Designing a minibinder against phosphinothricin acetyltransferase

A methionine on a helix of bacterial phosphinothricin acetyltransferase lies at the centre of this binding site, with leucines and a proline nearby and charged residues around the rim. The binder is a helical protein of 65 residues. All structures and outcomes here are computed predictions about the interface, not measurements.

Target sequence: MLIRDTVTEDLPSILEIHNDAIRNTTAIWDETEVGLDERMEWLDGRLRAGYPVLTAVVDGNVAGYASYSQWRPKSGYRLTMEHSVYVHNGFHRRGIASALLTELIERARGAEVHALVGVIESLNTTSIALHEKFGFVTVGEMPEVGIKFDRWLDLTLMQLTL

Starting binder: SKEAIIKAIMILEMNEFFYRRYLKDLEAAEEGSEEAKRYRRKIRELQTNELYQEAKALLEEAEAQ

Co-folded model of the target and the binder:
């Protein structure tokens, strides 16, 4: 398994992982799939802002990706980042999320980021447990703040101070 | 195949997207600056990219048929 900086050639695979999360999960609270143009804008924006985008490669296949960006738009949040980690459906339970999060935290430390915030749908107990293993602490819960699949979703906020 | 053609089109789209962005950056950069040199290098890398060249060749062959 290789964790490396994302390259433009990863974008079709990243697009498919992102759209699968839109279609089939509560990891992304959008209901409309996106096109390649949206993911190109996303990558360009992240890199121009100086934020990492990481790709996990297993047997020559893109198995997952991770990134972070400023938690909220106001400049006071410039050292607090919201992160996300996504794994391809066919690659779950192979330690890919852990490997991506390990490298992402190292990048955050190297960039002098003060805090990482994970924003997790509250029934995703697997993700919550993973983040707890990395030292994230639940700092808030917001019931019924999102809607997807015709049901209300609860939000769990987790924080790691670096 | 149809799948290979679709993939080649995606590669050209991505290449063109970043080319236009770097070209705009180069035009805005001060002539002779380290920024200008960086964007010229990025443009050159896009133009010489092996996957890009292969995608162009595939699409040219498909059009000739």
């Amino acid at each position: 398994m290789l964790i490396r900086d994302t390259v433009t050639e990863d974008l079709p695979s990243i697009l498919e992982i992102h759209n699968d999360a839109i279609r089939n999960t509560t990891a992304i609270w959008d209901e409309t799939e996106v096109g390649l143009d949206e993911r190109m804008e996303w990558l360009d924006g992240r890199l121009r802002a100086g934020y990492p985008v990481l790709t996990a490669v297993v047997d020559g296949n893109v198995a997952g990706y991770a990134s972070y960006s400023q938690w909220r738009p106001k400049s006071g949040y410039r050292l607090t980042m919201e992160h996300s980690v996504y794994v391809h459906n066919g690659f779950h339970r192979r330690g890919i999320a852990s490997a991506l999060l390990t490298e992402l935290i190292e990048r955050a430390r190297g960039a002098e980021v003060h805090a990482l915030v994970g924003v997790i749908e509250s029934l995703n107990t697997t993700s919550i447990a993973l983040h707890e293993k990395f030292g994230f602490v639940t700092v808030g819960e917001m019931p019924e703040v999102g809607i997807k699949f015709d049901r209300w979703l609860d939000l769990t906020l987790m924080q790691l101070t670096l | 195949s149809k799948e290979a053609i679709i993939k080649a089109i995606m590669i050209l789209e991505m290449n063109e997207f970043f080319y236009r962005r770097y070209l705009k950056d180069l035009e805005a950069a001060e002539e002779g600056s380290e920024e200008a040199k960086r964007y010229r290098r990025k443009i050159r890398e896009l133009q010489t990219n092996e996957l890009y060249q292969e995608a162009k060749a595939l699409l040219e062959e498909a059009e000739a048929q």

That methionine is target M40, covered at the start by M14, F17 and F18 of the binder's helix 1. Mutations are always in the binder, and target residues are labelled as such. Each variant is made from, and compared with, the working design, meaning the best so far.

1. Q: Do M14V and F18N improve predicted binding? A: No, it falls sharply. In helix 1, M14 and F18 both rest on target L11 and M40, and the variant has no reliable placement on the target. Shrinking one hydrophobic side chain and making the other polar probably uncovers this patch, though their effects cannot be separated.

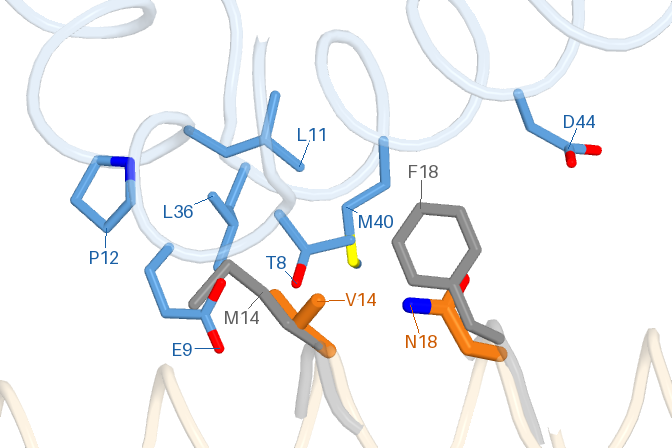
M14V and F18N overlaid on the earlier pose near target L11 and M40, with old side chains gray, new ones orange and target residues blue. These views use one predicted model apiece and draw its polar contacts as dashes; the text counts only contacts that most of the models share.

2. Q: Do I11V and M14A weaken the modelled interaction? A: No, it tightens greatly. A14 keeps target L11 and M40 but gives up target P12 and L36. V11 packs against target E9 and P12, where I11 has no steady contact. Also in helix 1, K7 gains target P12 and a hydrogen bond to target S13, and E13 reaches target L36. Smaller side chains may let the helix settle closer. Both mutations enter the working design.

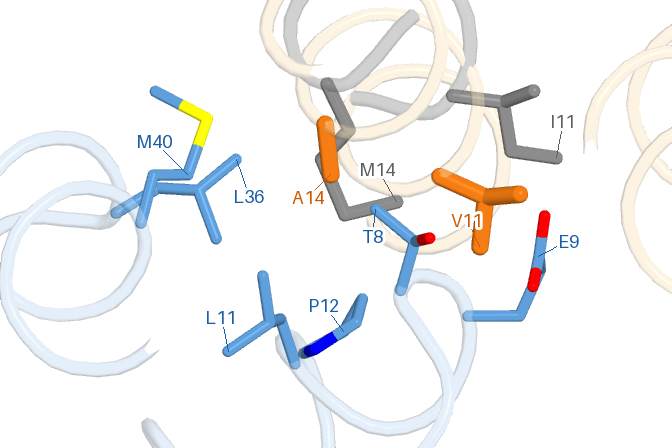
M14A and I11V beside target E9, L11, P12 and M40.

3. Q: Would the N15M, F17W, L51F variant be predicted to bind better or worse than the working design? A: Worse. M15 trades a hydrogen bond to target E9 for packing on target T8 and E9, while F51 in helix 3 loses target E9. W17 keeps the partners of F17. R21 loses its salt bridge to target E41 and approaches the like charge of target R48. The lost polar contacts may contribute to the decline.

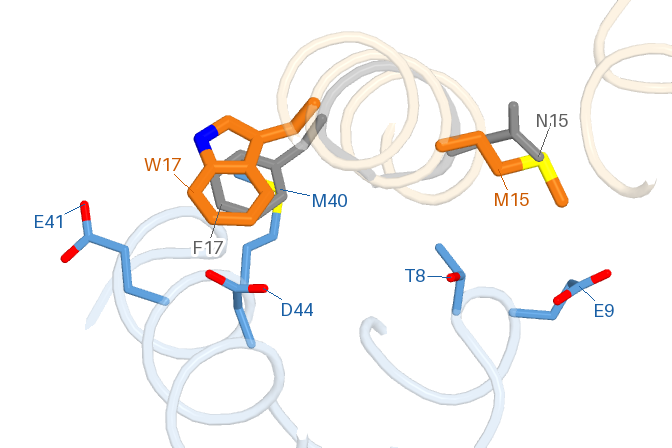
F17W and N15M with target T8, E9, M40, E41 and D44.

4. Q: Imagine the working design with K7Q, F17D and R21Q. How would its affinity compare? A: Predicted affinity is far lower, and no dependable pose emerges. The mutations replace K7 at target P12 and S13, the ring over target M40, and the arginine that pairs with target E41 and D44. An aspartate facing those two acids is probably repelled.

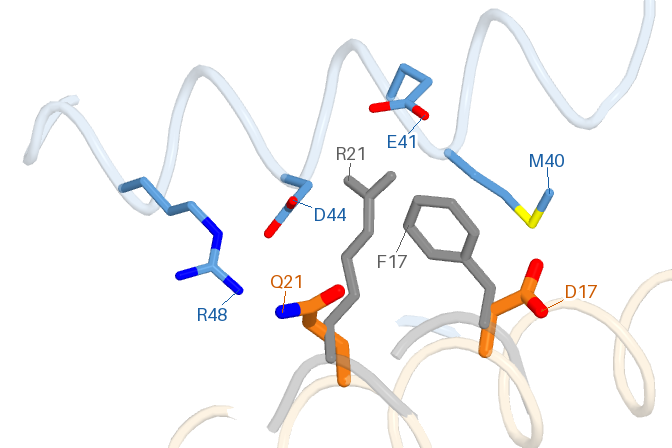
R21Q and F17D overlaid on the earlier pose near target M40, E41 and D44.

5. Q: Do K7M, F18V and L46H make the binder bind better? A: No, predicted binding is much worse, and the pose is uncertain. Beforehand, F18 spans target T8, L11, M40, L43 and D44, and L46 in helix 2 touches target T8. Valine is probably too short to fill the ring's place, and methionine cannot reproduce the hydrogen bond from K7 to target S13.

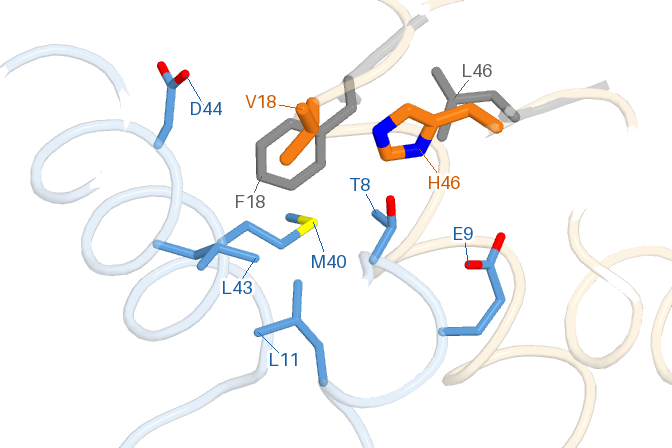
F18V and L46H overlaid on the earlier pose near target T8, L11, M40 and L43.

6. Q: Do M10W, F17I and L51K weaken the predicted interaction? A: Yes, severely. M10 lies against target P12 and L36, F17 against target M40, E41 and D44, and L51 against target E9. The variant cannot be placed with confidence. Tryptophan may crowd position 10, and isoleucine may cover less of the target than a ring does.

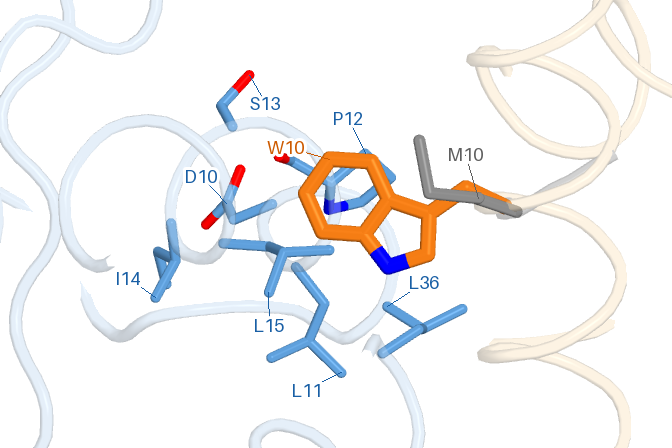
M10W overlaid on the earlier pose near target P12, L15 and L36.

7. Q: Would the L46E, L51V, Y52F variant bind better or worse? A: Far worse in the prediction, with no trustworthy pose. In the working design, L46 meets target T8, while L51 and Y52 in helix 3 meet target E9. A new negative charge near that glutamate could be unfavorable, as could trimming its two helix 3 partners.

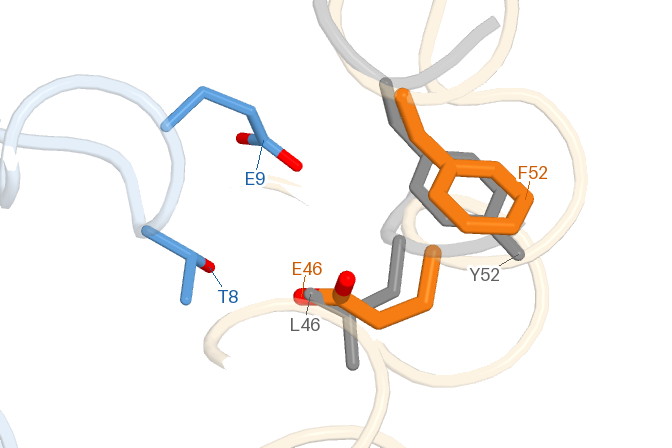
L46E and Y52F overlaid on the earlier pose near target T8 and E9.

8. Q: Imagine a version differing only by V11I and T48I. How would its affinity compare? A: Computed affinity is roughly unchanged. Like valine, I11 touches target E9 and P12, and position 48 in helix 2 stays off the target. K7 loses its hydrogen bond to target S13 at no evident cost. Since isoleucine is tolerated at 11, M14A probably accounts for most of the gain in variant 2. Neither new mutation is kept.

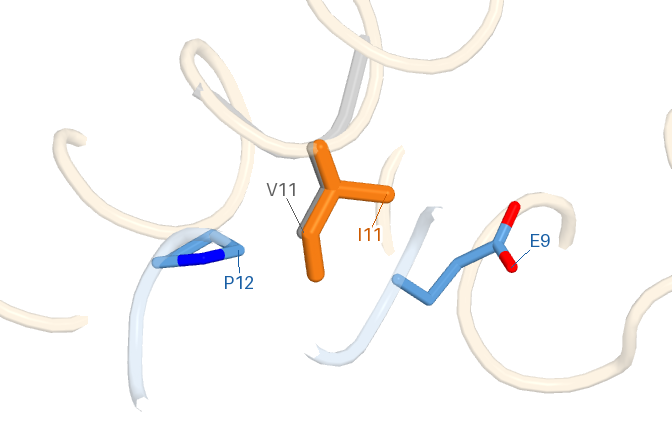
V11I beside target E9 and P12.

9. Q: Do F17Y and D25Q improve binding? A: No, modelled binding drops steeply, leaving no reliable pose. Tyrosine adds a hydroxyl to the ring lying on target M40, E41 and D44. Glutamine removes the charge with which D25, further along helix 1, pairs with target R48. Either a poorly accommodated hydroxyl or the missing salt bridge could be responsible.

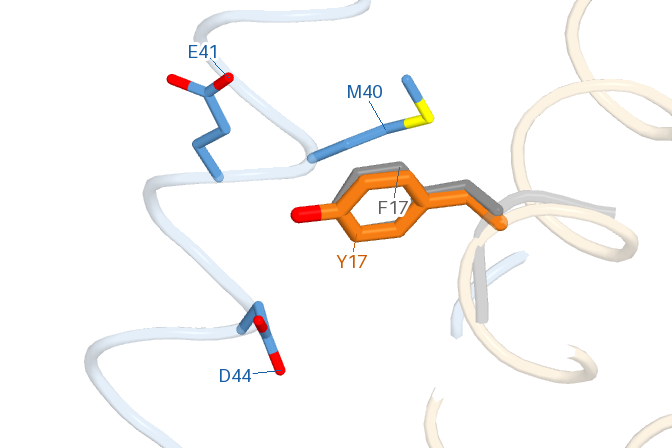
F17Y overlaid on the earlier pose near target M40, E41 and D44.

10. Q: Do E13A, A14L and L51Y weaken the interaction? A: Yes, it is predicted to be far weaker, and the binder's placement is unresolved. Beforehand, E13 touches target L36, A14 fits against target L11 and M40, and L51 meets target E9. Leucine restores bulk at 14 and may push helix 1 away, although the other mutations could contribute.

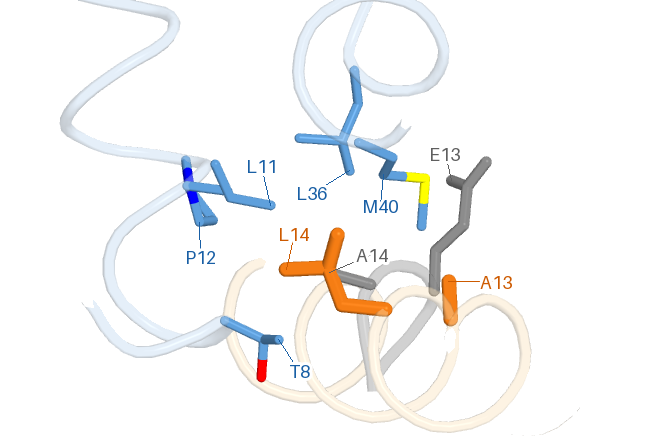
A14L and E13A overlaid on the earlier pose near target L11, L36 and M40.

11. Q: Would the R21L, Y52I variant bind better or worse? A: It is expected to bind much worse. L21 rests against target D44 and R48 but cannot form arginine's salt bridges to target E41 and D44. I52 only grazes target E9, and the hydrogen bonds from K7 to target S13 and from N15 to target E9 disappear. Nonpolar packing seems a poor substitute along this charged rim.

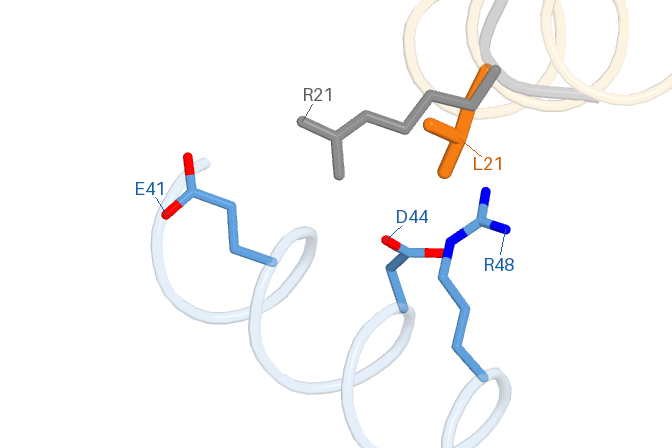
R21L among target E41, D44 and R48.

12. Q: Suppose the working design carries A14I, D25L and L51A. How would its affinity compare? A: Predicted affinity is much lower. I14 adds target T8, P12 and L36 to alanine's partners, yet K7 loses target P12 and S13, and V11 loses target E9. L25 merely brushes target R48, its salt bridge gone, and A51 leaves target E9. Isoleucine may act as a wedge, gaining contacts while lifting its neighbours away.

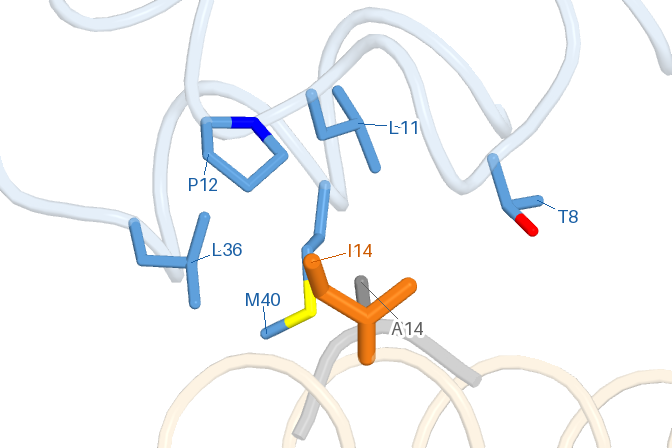
A14I with target T8, L11, P12, L36 and M40.

13. Q: Do E31P, R44Q and E45D make the binder bind better? A: No, computed binding stays about the same. Position 31 is in a loop, and 44 and 45 are in helix 2. None makes lasting contact with the target before or after, which probably explains the tolerance. The working design stays as it is.

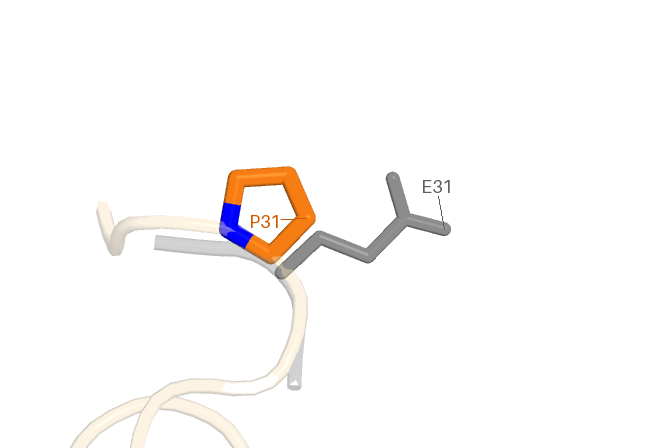
E31P, with no target residue close enough to be drawn.

14. Q: Do F18V and L46K weaken the modelled interaction? A: Yes, greatly, and no convincing pose remains. As in variant 5, the ring over target L11, M40 and L43 is removed along with the leucine on target T8. The shared F18V is a likely cause, but position 46 changes both times, so it is not isolated.

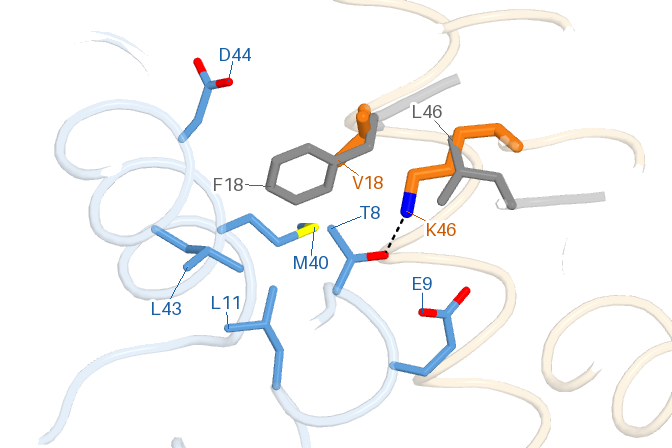
F18V and L46K overlaid on the earlier pose near target T8, L11, M40 and L43.

15. Q: Would the E13M, L51S variant bind better or worse? A: Neither; predicted binding is about the same. M13 touches target L36 as glutamate does, and S51 retains leucine's contact with target E9. This suggests that position 13 needs no negative charge and position 51 no large hydrophobic group. The mutations are not carried forward.

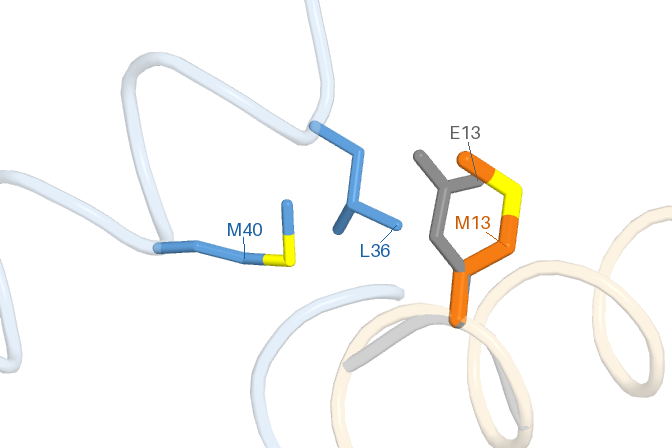
E13M near target L36 and M40.

16. Q: Imagine a version with A14I, F17W and L51D. How would its affinity compare? A: Modelled affinity is lower. I14 again broadens its own contacts while K7 loses target P12 and S13 and V11 loses target E9, supporting the wedge interpretation. W17 stays on target M40, E41 and D44, and R21 nears target R48. D51 loses contact with target E9, perhaps because the two acids repel.

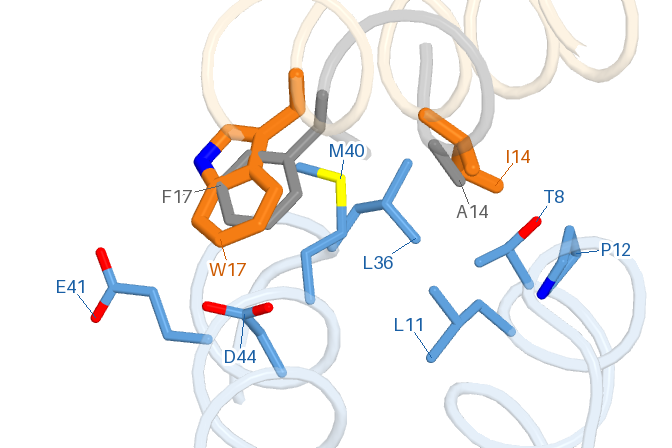
A14I and F17W with target L11, P12, M40, E41 and D44.

17. Q: Do K7L, F17D and Y22R improve binding? A: No, predicted binding is far poorer, without a credible pose. Leucine cannot keep the hydrogen bond from K7 to target S13. Aspartate again replaces the ring beside target E41 and D44, and Y22, which only skims target L47 and R48, becomes positive. Like charges may therefore meet at both 17 and 22.

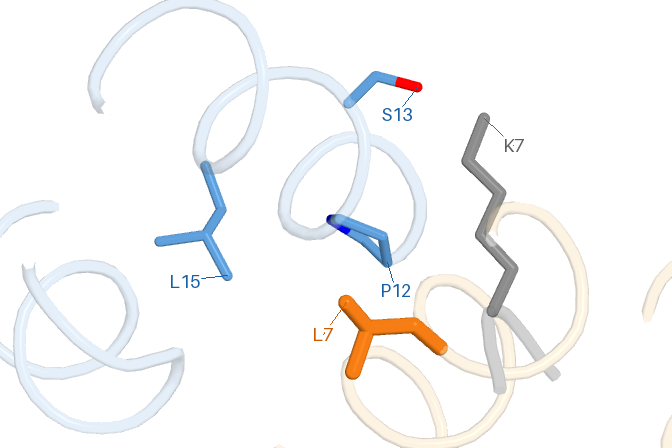
K7L overlaid on the earlier pose near target P12, S13 and L15.

18. Q: Do K7H, E13K and F17W weaken the interaction? A: No, the predicted interaction tightens. Each position keeps its partners: H7 has target P12 and S13, K13 has target L36, and W17 has target M40, E41 and D44. Y39 gains a hydrogen bond to target R48. R21 gains packing on target D44, though it loses its salt bridge to target E41 and nears target R48. The broader ring may help, but it also appears in the poorer variants 3 and 16, so credit belongs to the combination. All three mutations join the working design.

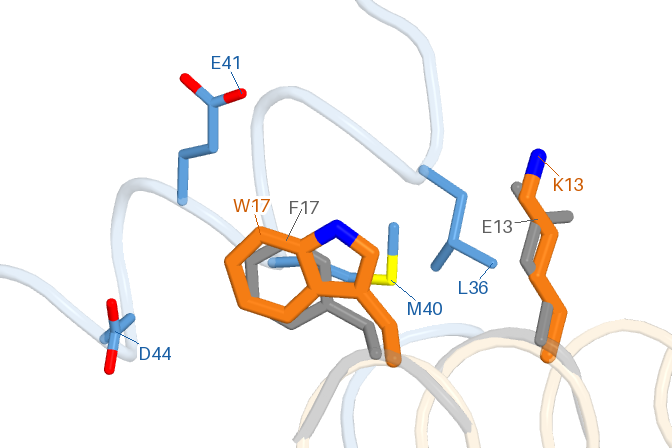
F17W and E13K beside target L36, M40, E41 and D44.

19. Q: Would the R21N, Y39K variant bind better or worse than the working design? A: Far worse, by prediction. Short, neutral N21 hardly reaches target D44, where arginine both packs and forms a salt bridge. K39 in helix 2 loses tyrosine's hydrogen bond to target R48. These losses apparently outweigh any relief from removing the like charge of R21 near target R48.

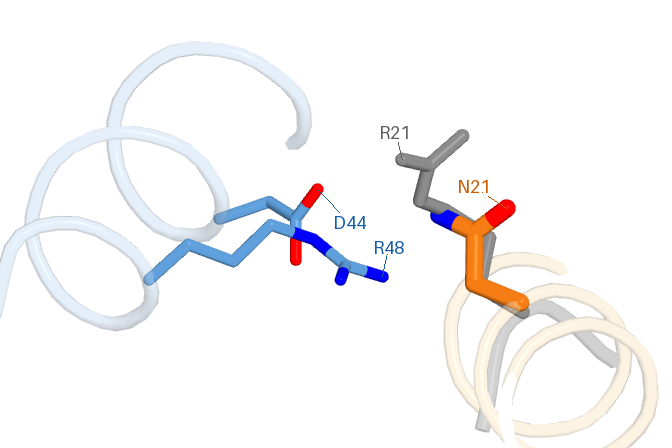
R21N near target D44 and R48.

The best design overall is variant 18, which carries K7H, I11V, E13K, M14A and F17W relative to the start. It is predicted to bind far better than the starting binder, with a confidently modelled interface.

Final binder: SKEAIIHAIMVLKANEWFYRRYLKDLEAAEEGSEEAKRYRRKIRELQTNELYQEAKALLEEAEAQ

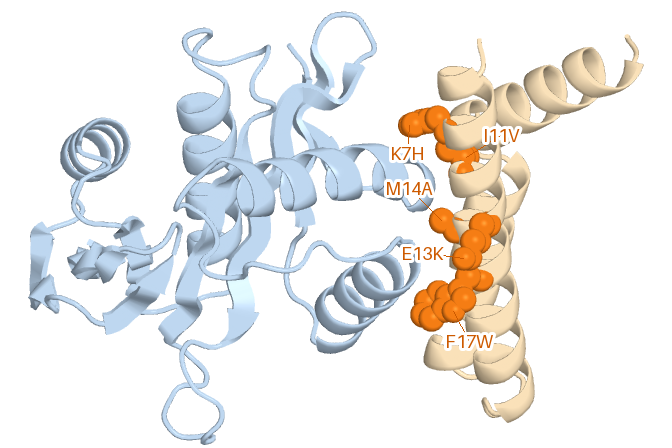
The whole final complex, with the target pale blue, the binder pale orange and side chains that differ from the start as orange spheres.

The predictions favor a binder whose helix 1 lies close across target L11, P12, L36 and M40. That means a small alanine at 14, flanked by methionine at 10, phenylalanine or tryptophan at 17, and phenylalanine at 18. Valine or isoleucine suits 11, and histidine or lysine at 7 reaches target P12 and S13.

Around the rim, they favor complementary polar groups: R21 for target D44, D25 and Y39 for target R48, and N15 and N49 for target E9. L46 and Y52 add packing against target T8 and E9, respectively. Position 13 accepts long side chains of differing charge, and 51 tolerates serine.

The predictions argue against bulk at 14, losing the rings at 17 or 18, placing acids opposite target E9, E41 or D44, and removing the charges at 21 or 25. Because every variant combines mutations, these preferences are inferences, firmest where a pattern recurs, as at 14, 17, 18 and 21.